The difficulty of this site is that it asks for two kinds of chemistry at once. The target is the heme biosynthesis protein HemY from Bacteria, and the surface in question joins a patch of strands rich in aromatic side chains to a helix and a loop that carry charged and polar groups. A binder has to cover the greasy rings without leaving the nearby charges, or the polar backbone of the strands and loop, without partners. The binder is a nanobody, a single antibody domain that reaches its target mainly through three variable loops, CDR1, CDR2 and CDR3. Structures and binding changes alike are computed here, and no measurement has confirmed them.

Target sequence: MIKLTENAVKEIKRVIVENNLPEDTGIRIGIKGGGCAGFTYVFDFDNKPGEFDEIFESGGVRVFADRKSLLYIDGTEVDFNTTLMDRGFKFNNPKAEAACGCGTSFSPKQPSFG
Starting nanobody: QVQLVESGGGLVQPGGSLRLSCAASGFTLYNYNNYWVRQAPGKGPEWLSHMPAYGDGEKYTDSVKGRFTISRDNAKNTLYLQMNSLKPDDTAVYYCVAKDYVMFNNEYWGQGTQVTVSS

Predicted complex (target, then binder):
Amino acid sequence: MIKLTENAVKEIKRVIVENNLPEDTGIRIGIKGGGCAGFTYVFDFDNKPGEFDEIFESGGVRVFADRKSLLYIDGTEVDFNTTLMDRGFKFNNPKAEAACGCGTSFSPKQPSFG
Amino acid sequence: QVQLVESGGGLVQPGGSLRLSCAASGFTLYNYNNYWVRQAPGKGPEWLSHMPAYGDGEKYTDSVKGRFTISRDNAKNTLYLQMNSLKPDDTAVYYCVAKDYVMFNNEYWGQGTQVTVSS
């Protein structure tokens, strides 16, 4: 239920190969609580699924997400931005957009469009 | 507790060298985009160098290219800036910055270390 874009898949595979991570390495996606209405995403390289993880594949990459996190992040698309000042993974989560209506950006990314 | 602590600044003669250190705690530098930024008196911040999260080649602004070298020691969780052929124009407060590799939710800054290049 979590989709990785072609750019995200390319970057994940690059990191796995260039850092000599185990071949069964995938990504762990989840959330932790933060702020009044916001969640902070957890994104880690991992090859050890937990007891309560859902495991699926997108673009040839294994994705681990615990069932509780999936209540909040199901339907999320993960992209990878290659701009110099904002290089990194971006999450497009329909549920988080509704939750973040307070007017505060999740990050200071606007000043960093370099 | 997340923290970045710069050290290694000081007074140096033109043509001299300094190595700045930035020790990180509470998070892993390798998982973040790391930068050195300087601010001279009366000027805006200048982003000098970038060490990408998970490795992918360092970048430098033209004013320091060939003179400064960014590096990262993952075992010590420390970022470095080797500064050679220093000029009076390099006088500034130098900051270590870590930007989140995911969503850019967190941006951490050190306290800064003063570098003064003068005879």

Residues are numbered sequentially along each chain. On the target, the aromatic patch includes Tyr41, Phe43, Phe45, Phe89 and Phe91; the helix contributes Glu11, Arg14 and Glu18; and the loop runs from Thr82 to Arg87. The starting nanobody has no modelled placement reliable enough for its contacts to be read. Each variant below is made from the best design so far and compared with it.

When introduced together into this binder, Lys99 to Glu and Phe104 to Leu are predicted to impair binding to the target, so the starting design is kept. Both residues lie in CDR3. The first mutation reverses a charge, and the second replaces an aromatic ring with a smaller aliphatic side chain. Neither design has a placement that can be trusted, so the contacts do not explain the loss, and the two effects cannot be separated.

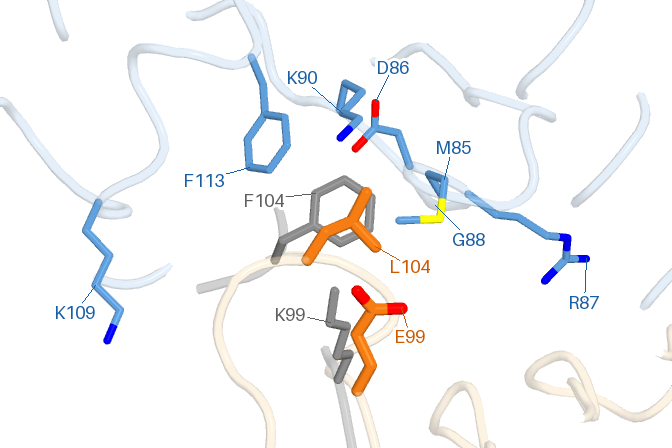
Close-up of Lys99 to Glu and Phe104 to Leu, with the old side chains in gray, the new ones in orange and target residues including Met85, Asp86, Arg87 and Lys90 in blue. Throughout, dashed lines are the polar contacts of just the one model drawn; a bond that most other predictions lack is treated as absent in the text.

Asn105 to Gly, compared with the best design so far, is predicted to preserve affinity for the target, and the starting design stays in place. This position is near the end of CDR3. The mutation removes a polar side chain altogether, and Gly105 makes no lasting contact with the target in the model. What Asn105 does beforehand cannot be read, so the even result can only suggest that its side chain is not essential in this context.

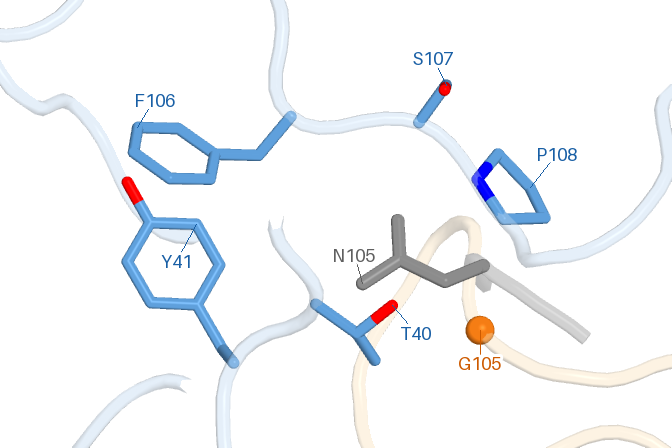
Close-up of Asn105 to Gly, with target residues Thr40, Tyr41, Phe106, Ser107 and Pro108.

One would expect the His50 to Lys variant, compared with the best design so far, to bind the target more weakly; it is not carried forward. His50 sits at the start of CDR2. Lysine is longer and brings a full positive charge, which may be unwelcome on a surface that already carries arginines. That is a general inference, because the contacts are unresolved both before and after the change.

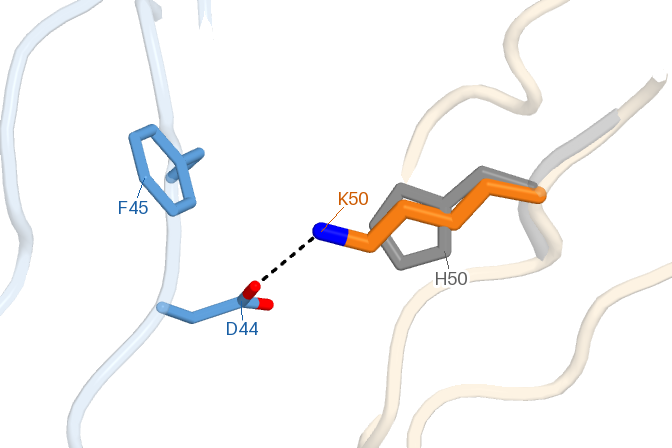
Close-up of His50 to Lys, with the old binder laid onto the new pose and target residues Asp44 and Phe45 drawn.

When introduced together into this binder, Met103 to Tyr and Glu107 to Trp are predicted to impair binding to the target, and the starting design remains the reference. Both mutations put large aromatic groups into CDR3, one in place of a flexible nonpolar side chain and the other in place of an acidic one. The added bulk may be hard to accommodate, but no dependable contacts are available to test this, and the pair does not show which mutation matters more.

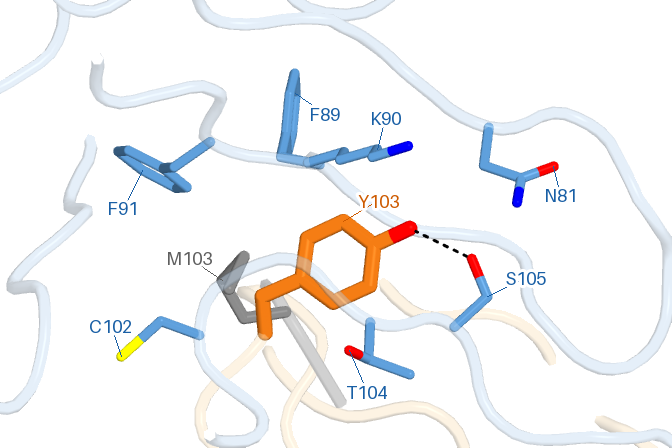
Close-up of Met103 to Tyr, with target residues including Asn81, Phe89, Lys90 and Phe91.

Phe104 to Tyr, compared with the best design so far, is predicted to enhance affinity for the target, and this variant becomes the best design so far. The mutation keeps the ring in CDR3 and adds a hydroxyl group. Contacts can now be read: Tyr104 lies against Lys90 and Pro108 of the target. The hydroxyl may make the ring more comfortable in these partly polar surroundings, although the old contacts of Phe104 are not available for comparison.

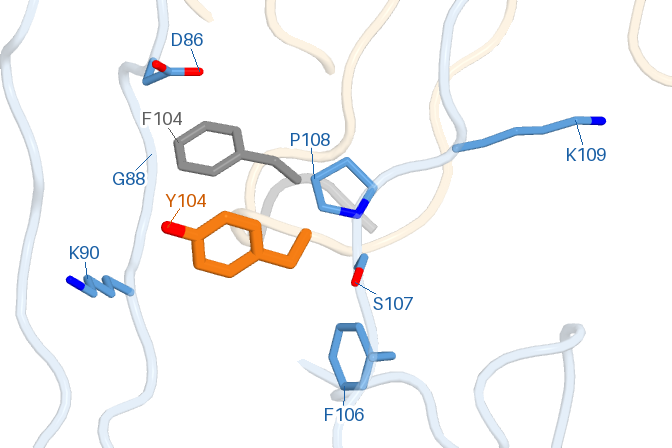
Close-up of Phe104 to Tyr, with target residues including Asp86, Lys90 and Pro108.

One would expect the Asn105 to Ala variant, compared with the best design so far, to bind the target about as tightly, and the Tyr104 design is retained. Before the change, the side chain of Asn105 hydrogen-bonds to the backbone of target Tyr41 and touches Thr40. Ala105 loses both and rests against target Thr104 instead. Elsewhere, the binder's Asp56 forms a salt bridge with target Arg14, and its Tyr104 reaches target Cys102. These gains may offset the lost polar contact.

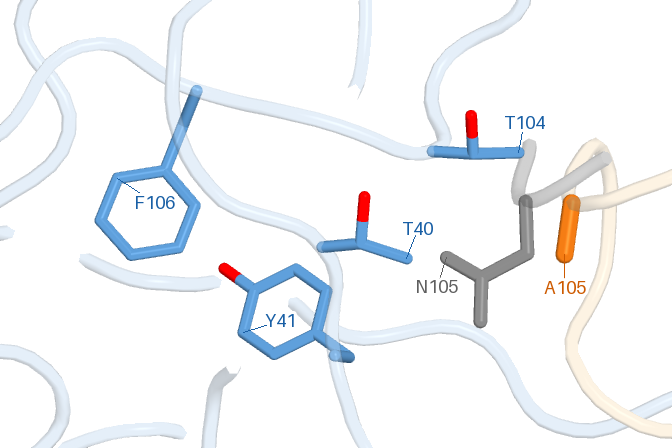
Close-up of Asn105 to Ala, with target residues Thr40, Tyr41, Thr104 and Phe106.

When introduced together into this binder, Gly55 to Ser in CDR2 and Tyr104 to Trp in CDR3 are predicted to have no clear effect on binding to the target, so neither is kept. Gly55 makes only marginal contact with target Arg14 and Glu18, and Ser55 merely grazes Arg14. The larger change is at position 104: Tyr104 leaves Lys90 and Pro108, while Trp104 settles against target Gly103 and Thr104, with its backbone hydrogen-bonded to Thr104. The binder's Asn33 also gains contact with target Arg87. One set of contacts appears to replace another, without showing what either mutation does alone.

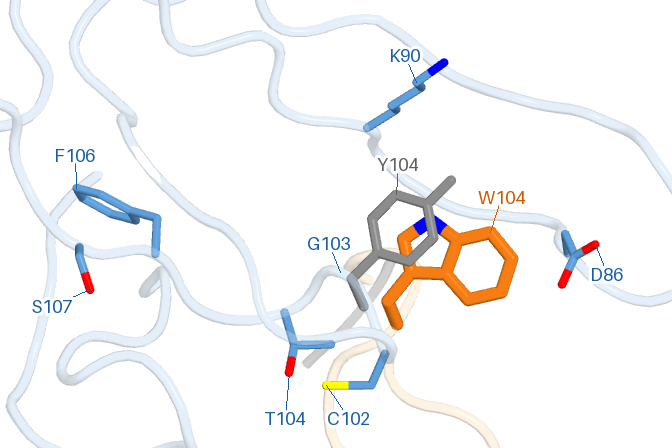
Close-up of Tyr104 to Trp, with target residues including Lys90, Gly103 and Thr104.

Tyr35 to Met, compared with the best design so far, is predicted to preserve affinity for the target, and Tyr35 is retained. This CDR1 side chain rests on target Met85 and hydrogen-bonds to its backbone. Met35 has no hydroxyl and shows no lasting contact with the target. Losing these contacts might have been expected to cost something, so they do not explain the even result; perhaps they contribute little in this design.

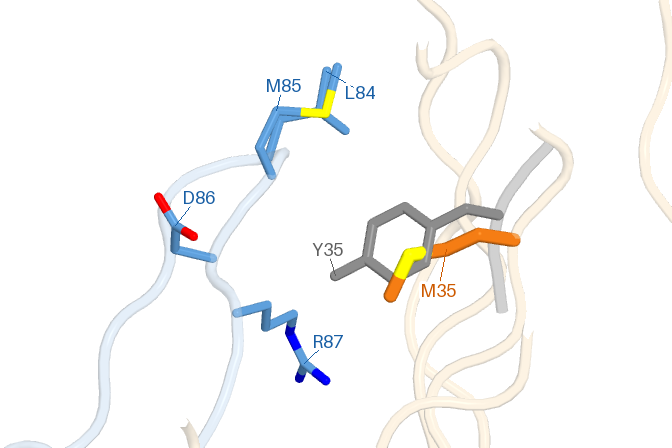
Close-up of Tyr35 to Met, with target residues Leu84, Met85, Asp86 and Arg87.

One would expect the variant carrying Val102 to Ile and Met103 to Asn, compared with the best design so far, to bind the target more weakly, and it is set aside. Val102 nestles among Tyr41, Phe43 and Phe91 of the target. Its neighbor Met103 covers Asn81, Gly88, Phe89 and Lys90, while its backbone pairs with that of Phe89. With both mutations, the placement is no longer reliable at either position. Asparagine is a polar substitute for a nonpolar side chain, which may be costly here, but the slightly larger isoleucine could also contribute.

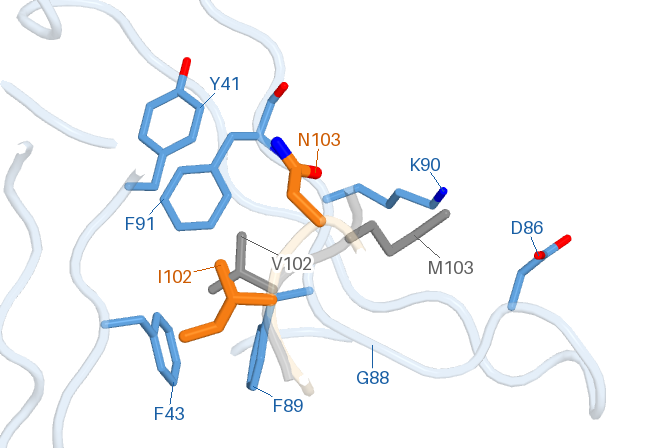
Close-up of Val102 to Ile and Met103 to Asn, with target residues including Tyr41, Phe43, Phe89 and Phe91.

When introduced into this binder, Val102 to Met is predicted to impair binding to the target, so Val102 stays. This variant tests the position alone. The compact valine touches Tyr41, Phe43 and Phe91, whereas the model with Met102 gives no contacts that can be trusted. Methionine is also nonpolar, so greasiness alone does not seem to be enough; its longer side chain may fit poorly among the rings.

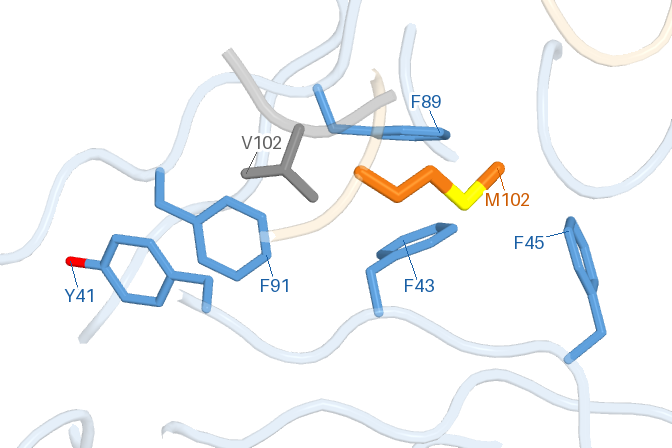
Close-up of Val102 to Met, with the variant laid onto the earlier design's pose and target residues including Tyr41, Phe43 and Phe91.

Tyr101 to Ile, compared with the best design so far, is predicted to enhance affinity for the target, and it is carried forward. Tyr101 in CDR3 hydrogen-bonds to target Glu11 and touches Glu11, Phe43, Phe45 and Phe89. Ile101 gives up Glu11 and Phe45 but keeps Phe43, Phe89 and the backbone pairing with Phe89. Elsewhere, Asn33 contacts target Arg87, while the side chains of Tyr35 and Lys59 hydrogen-bond to the backbones of Arg87 and Thr82. A smaller, wholly nonpolar side chain may suit the aromatic patch better, even with fewer contacts of its own.

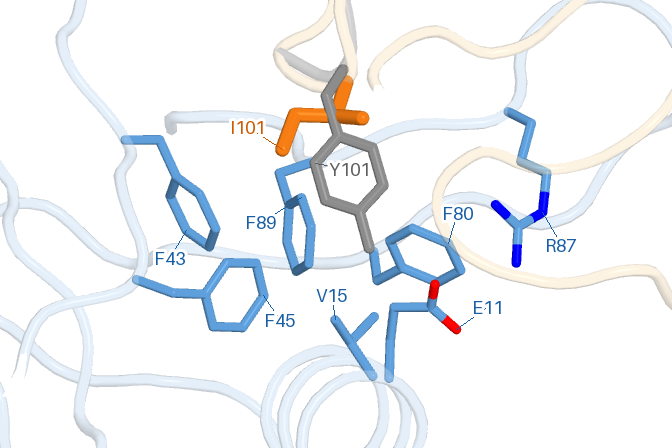
Close-up of Tyr101 to Ile, with target residues including Glu11, Phe43, Phe45 and Phe89.

One would expect the variant carrying Met103 to Ile and Tyr104 to Gly, compared with the best design so far, to bind the target more tightly, and both mutations are carried forward. Met103 touches Asn81, Asp86, Gly88, Phe89 and Lys90. Ile103 keeps most of this surface, exchanges Lys90 for Arg87, and preserves the backbone pairing with Phe89. Tyr104 has no lasting target contact in this design, so little is lost when it is removed, and the backbone of Gly104 hydrogen-bonds to target Thr104. The gain belongs to the pair, since neither mutation is tested alone.

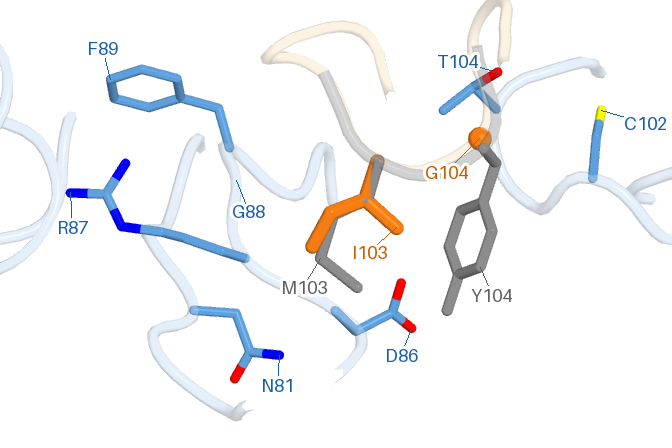
Close-up of Met103 to Ile and Tyr104 to Gly, with target residues including Asn81, Arg87, Phe89 and Thr104.

When introduced into this binder, Pro52 to Gln is predicted to improve binding to the target, and it joins the best design so far. Pro52 in CDR2 lies against target Arg87. Gln52 keeps that contact and adds a hydrogen bond to Arg14 on the target's helix, while the binder's Lys59 also comes to rest on Leu84. A polar side chain offers the arginine a partner that proline's side chain cannot, which probably accounts for part of the gain.

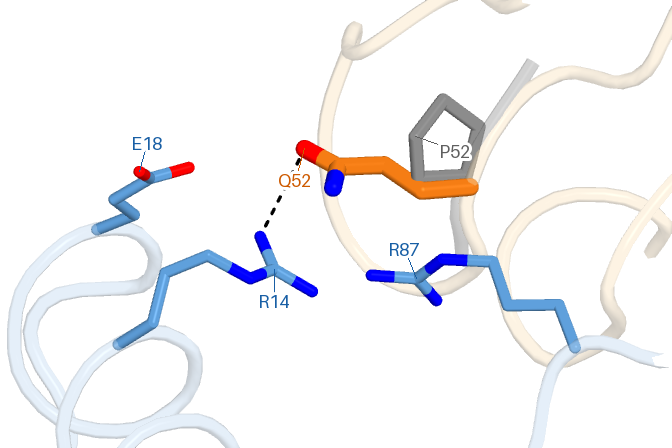
Close-up of Pro52 to Gln, with target residues Arg14, Glu18 and Arg87.

Ile101 to Val, compared with the best design so far, is predicted to preserve affinity for the target, and Ile101 is retained. Val101 still touches Phe89 and keeps the backbone pairing with it, but no longer reaches Phe43. The two side chains are alike in shape and polarity, and one fewer carbon seems to matter little here.

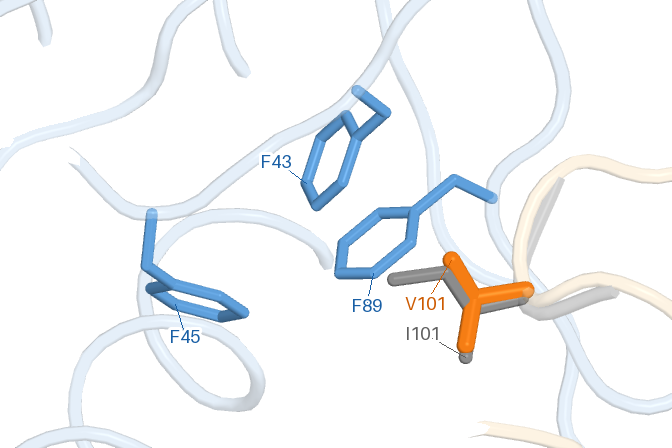
Close-up of Ile101 to Val, with target residues Phe43, Phe45 and Phe89.

One would expect the Asn105 to Arg variant, compared with the best design so far, to bind the target about as tightly, and Asn105 is kept. Asn105 hydrogen-bonds through its side chain to the backbone of Tyr41. The longer Arg105 bonds to the backbones of both Tyr41 and Phe43 and also touches target Thr104. These extra contacts bring no predicted gain, perhaps because holding a long, flexible side chain in place has its own cost.

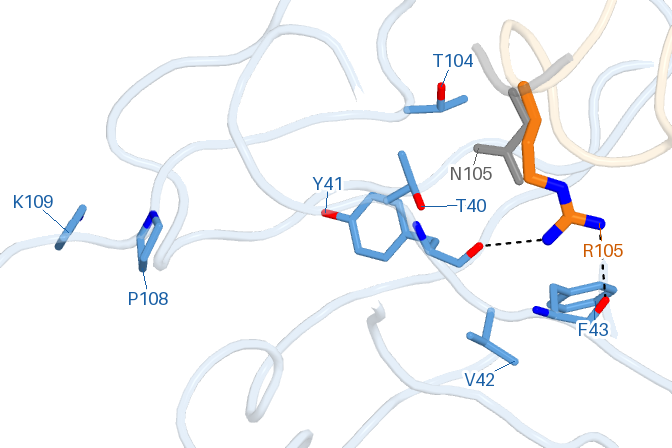
Close-up of Asn105 to Arg, with target residues including Tyr41, Phe43 and Thr104.

When introduced together into this binder, Asn33 to Phe in CDR1 and Gly104 to Arg in CDR3 are predicted to impair binding to the target severely, and neither is kept. Asn33 touches Arg87 and hydrogen-bonds to both its side chain and its backbone; Gly104 has no lasting contact in this design. The variant has no reliable placement at either position. Phenylalanine's side chain cannot replace the hydrogen bonds of Asn33, which may be part of the loss, but the bulk and charge of Arg104 could matter as well.

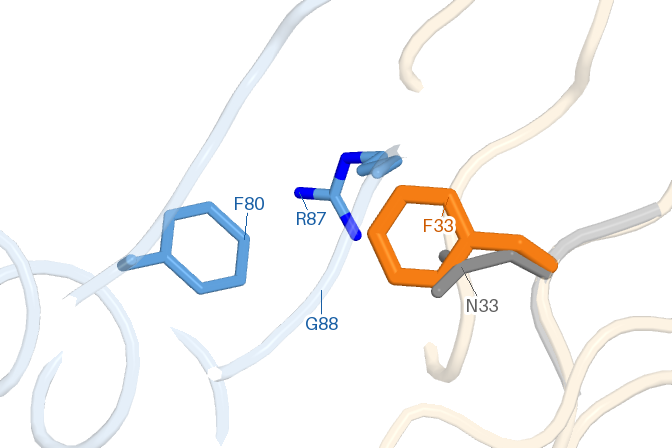
Close-up of Asn33 to Phe, with the variant laid onto the earlier design's pose and target residues Phe80, Arg87 and Gly88.

The overall best design is therefore the one completed by Pro52 to Gln. It differs from the starting nanobody by Gln52, Ile101, Ile103 and Gly104. It is predicted to bind far better than the start, and its modelled placement is now a confident one.

Final nanobody: QVQLVESGGGLVQPGGSLRLSCAASGFTLYNYNNYWVRQAPGKGPEWLSHMQAYGDGEKYTDSVKGRFTISRDNAKNTLYLQMNSLKPDDTAVYYCVAKDIVIGNNEYWGQGTQVTVSS

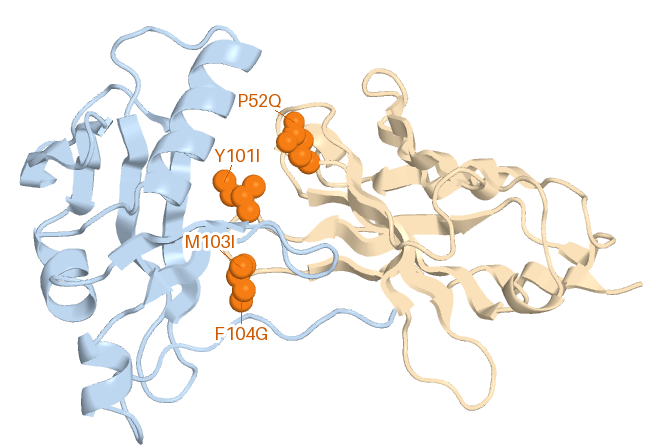
The whole final complex, with the target in pale blue, the binder in pale orange and the side chains that differ from the start shown as orange spheres.

The predictions favor a binder whose CDR3 lies along the target's aromatic strands, with the backbones of residues 101 and 103 pairing with Phe89. Position 101 favors a compact nonpolar side chain: isoleucine is preferred to tyrosine, and valine does about as well. Position 102 favors valine over the longer methionine. Position 103 appears to want a nonpolar side chain, although isoleucine, asparagine and tyrosine were each tried there only alongside another mutation.

Around this core, polar partners for the target's helix and loop are favored. Gln52 is predicted to serve Arg14 better than proline does, and Asn33 is well matched to Arg87 in the model. In the final model, Lys99 forms a salt bridge with Asp86, which fits the poorer prediction for Glu99, though that mutation came with another. Lysine at position 50 is best avoided; His50 contacts Leu84 and Arg87 in the final model.

Other positions look more forgiving. Position 105 accepts glycine, alanine or arginine with little predicted change, so added contacts there are no assurance of a gain. Position 104 has no single clear preference: tyrosine is predicted to improve on phenylalanine, yet glycine belongs to a pair that improves further, and arginine to the pair that fares worst. Methionine at position 35 was tolerated in an earlier design, but Tyr35 now bonds to the backbone of Arg87, so that tolerance may not carry over.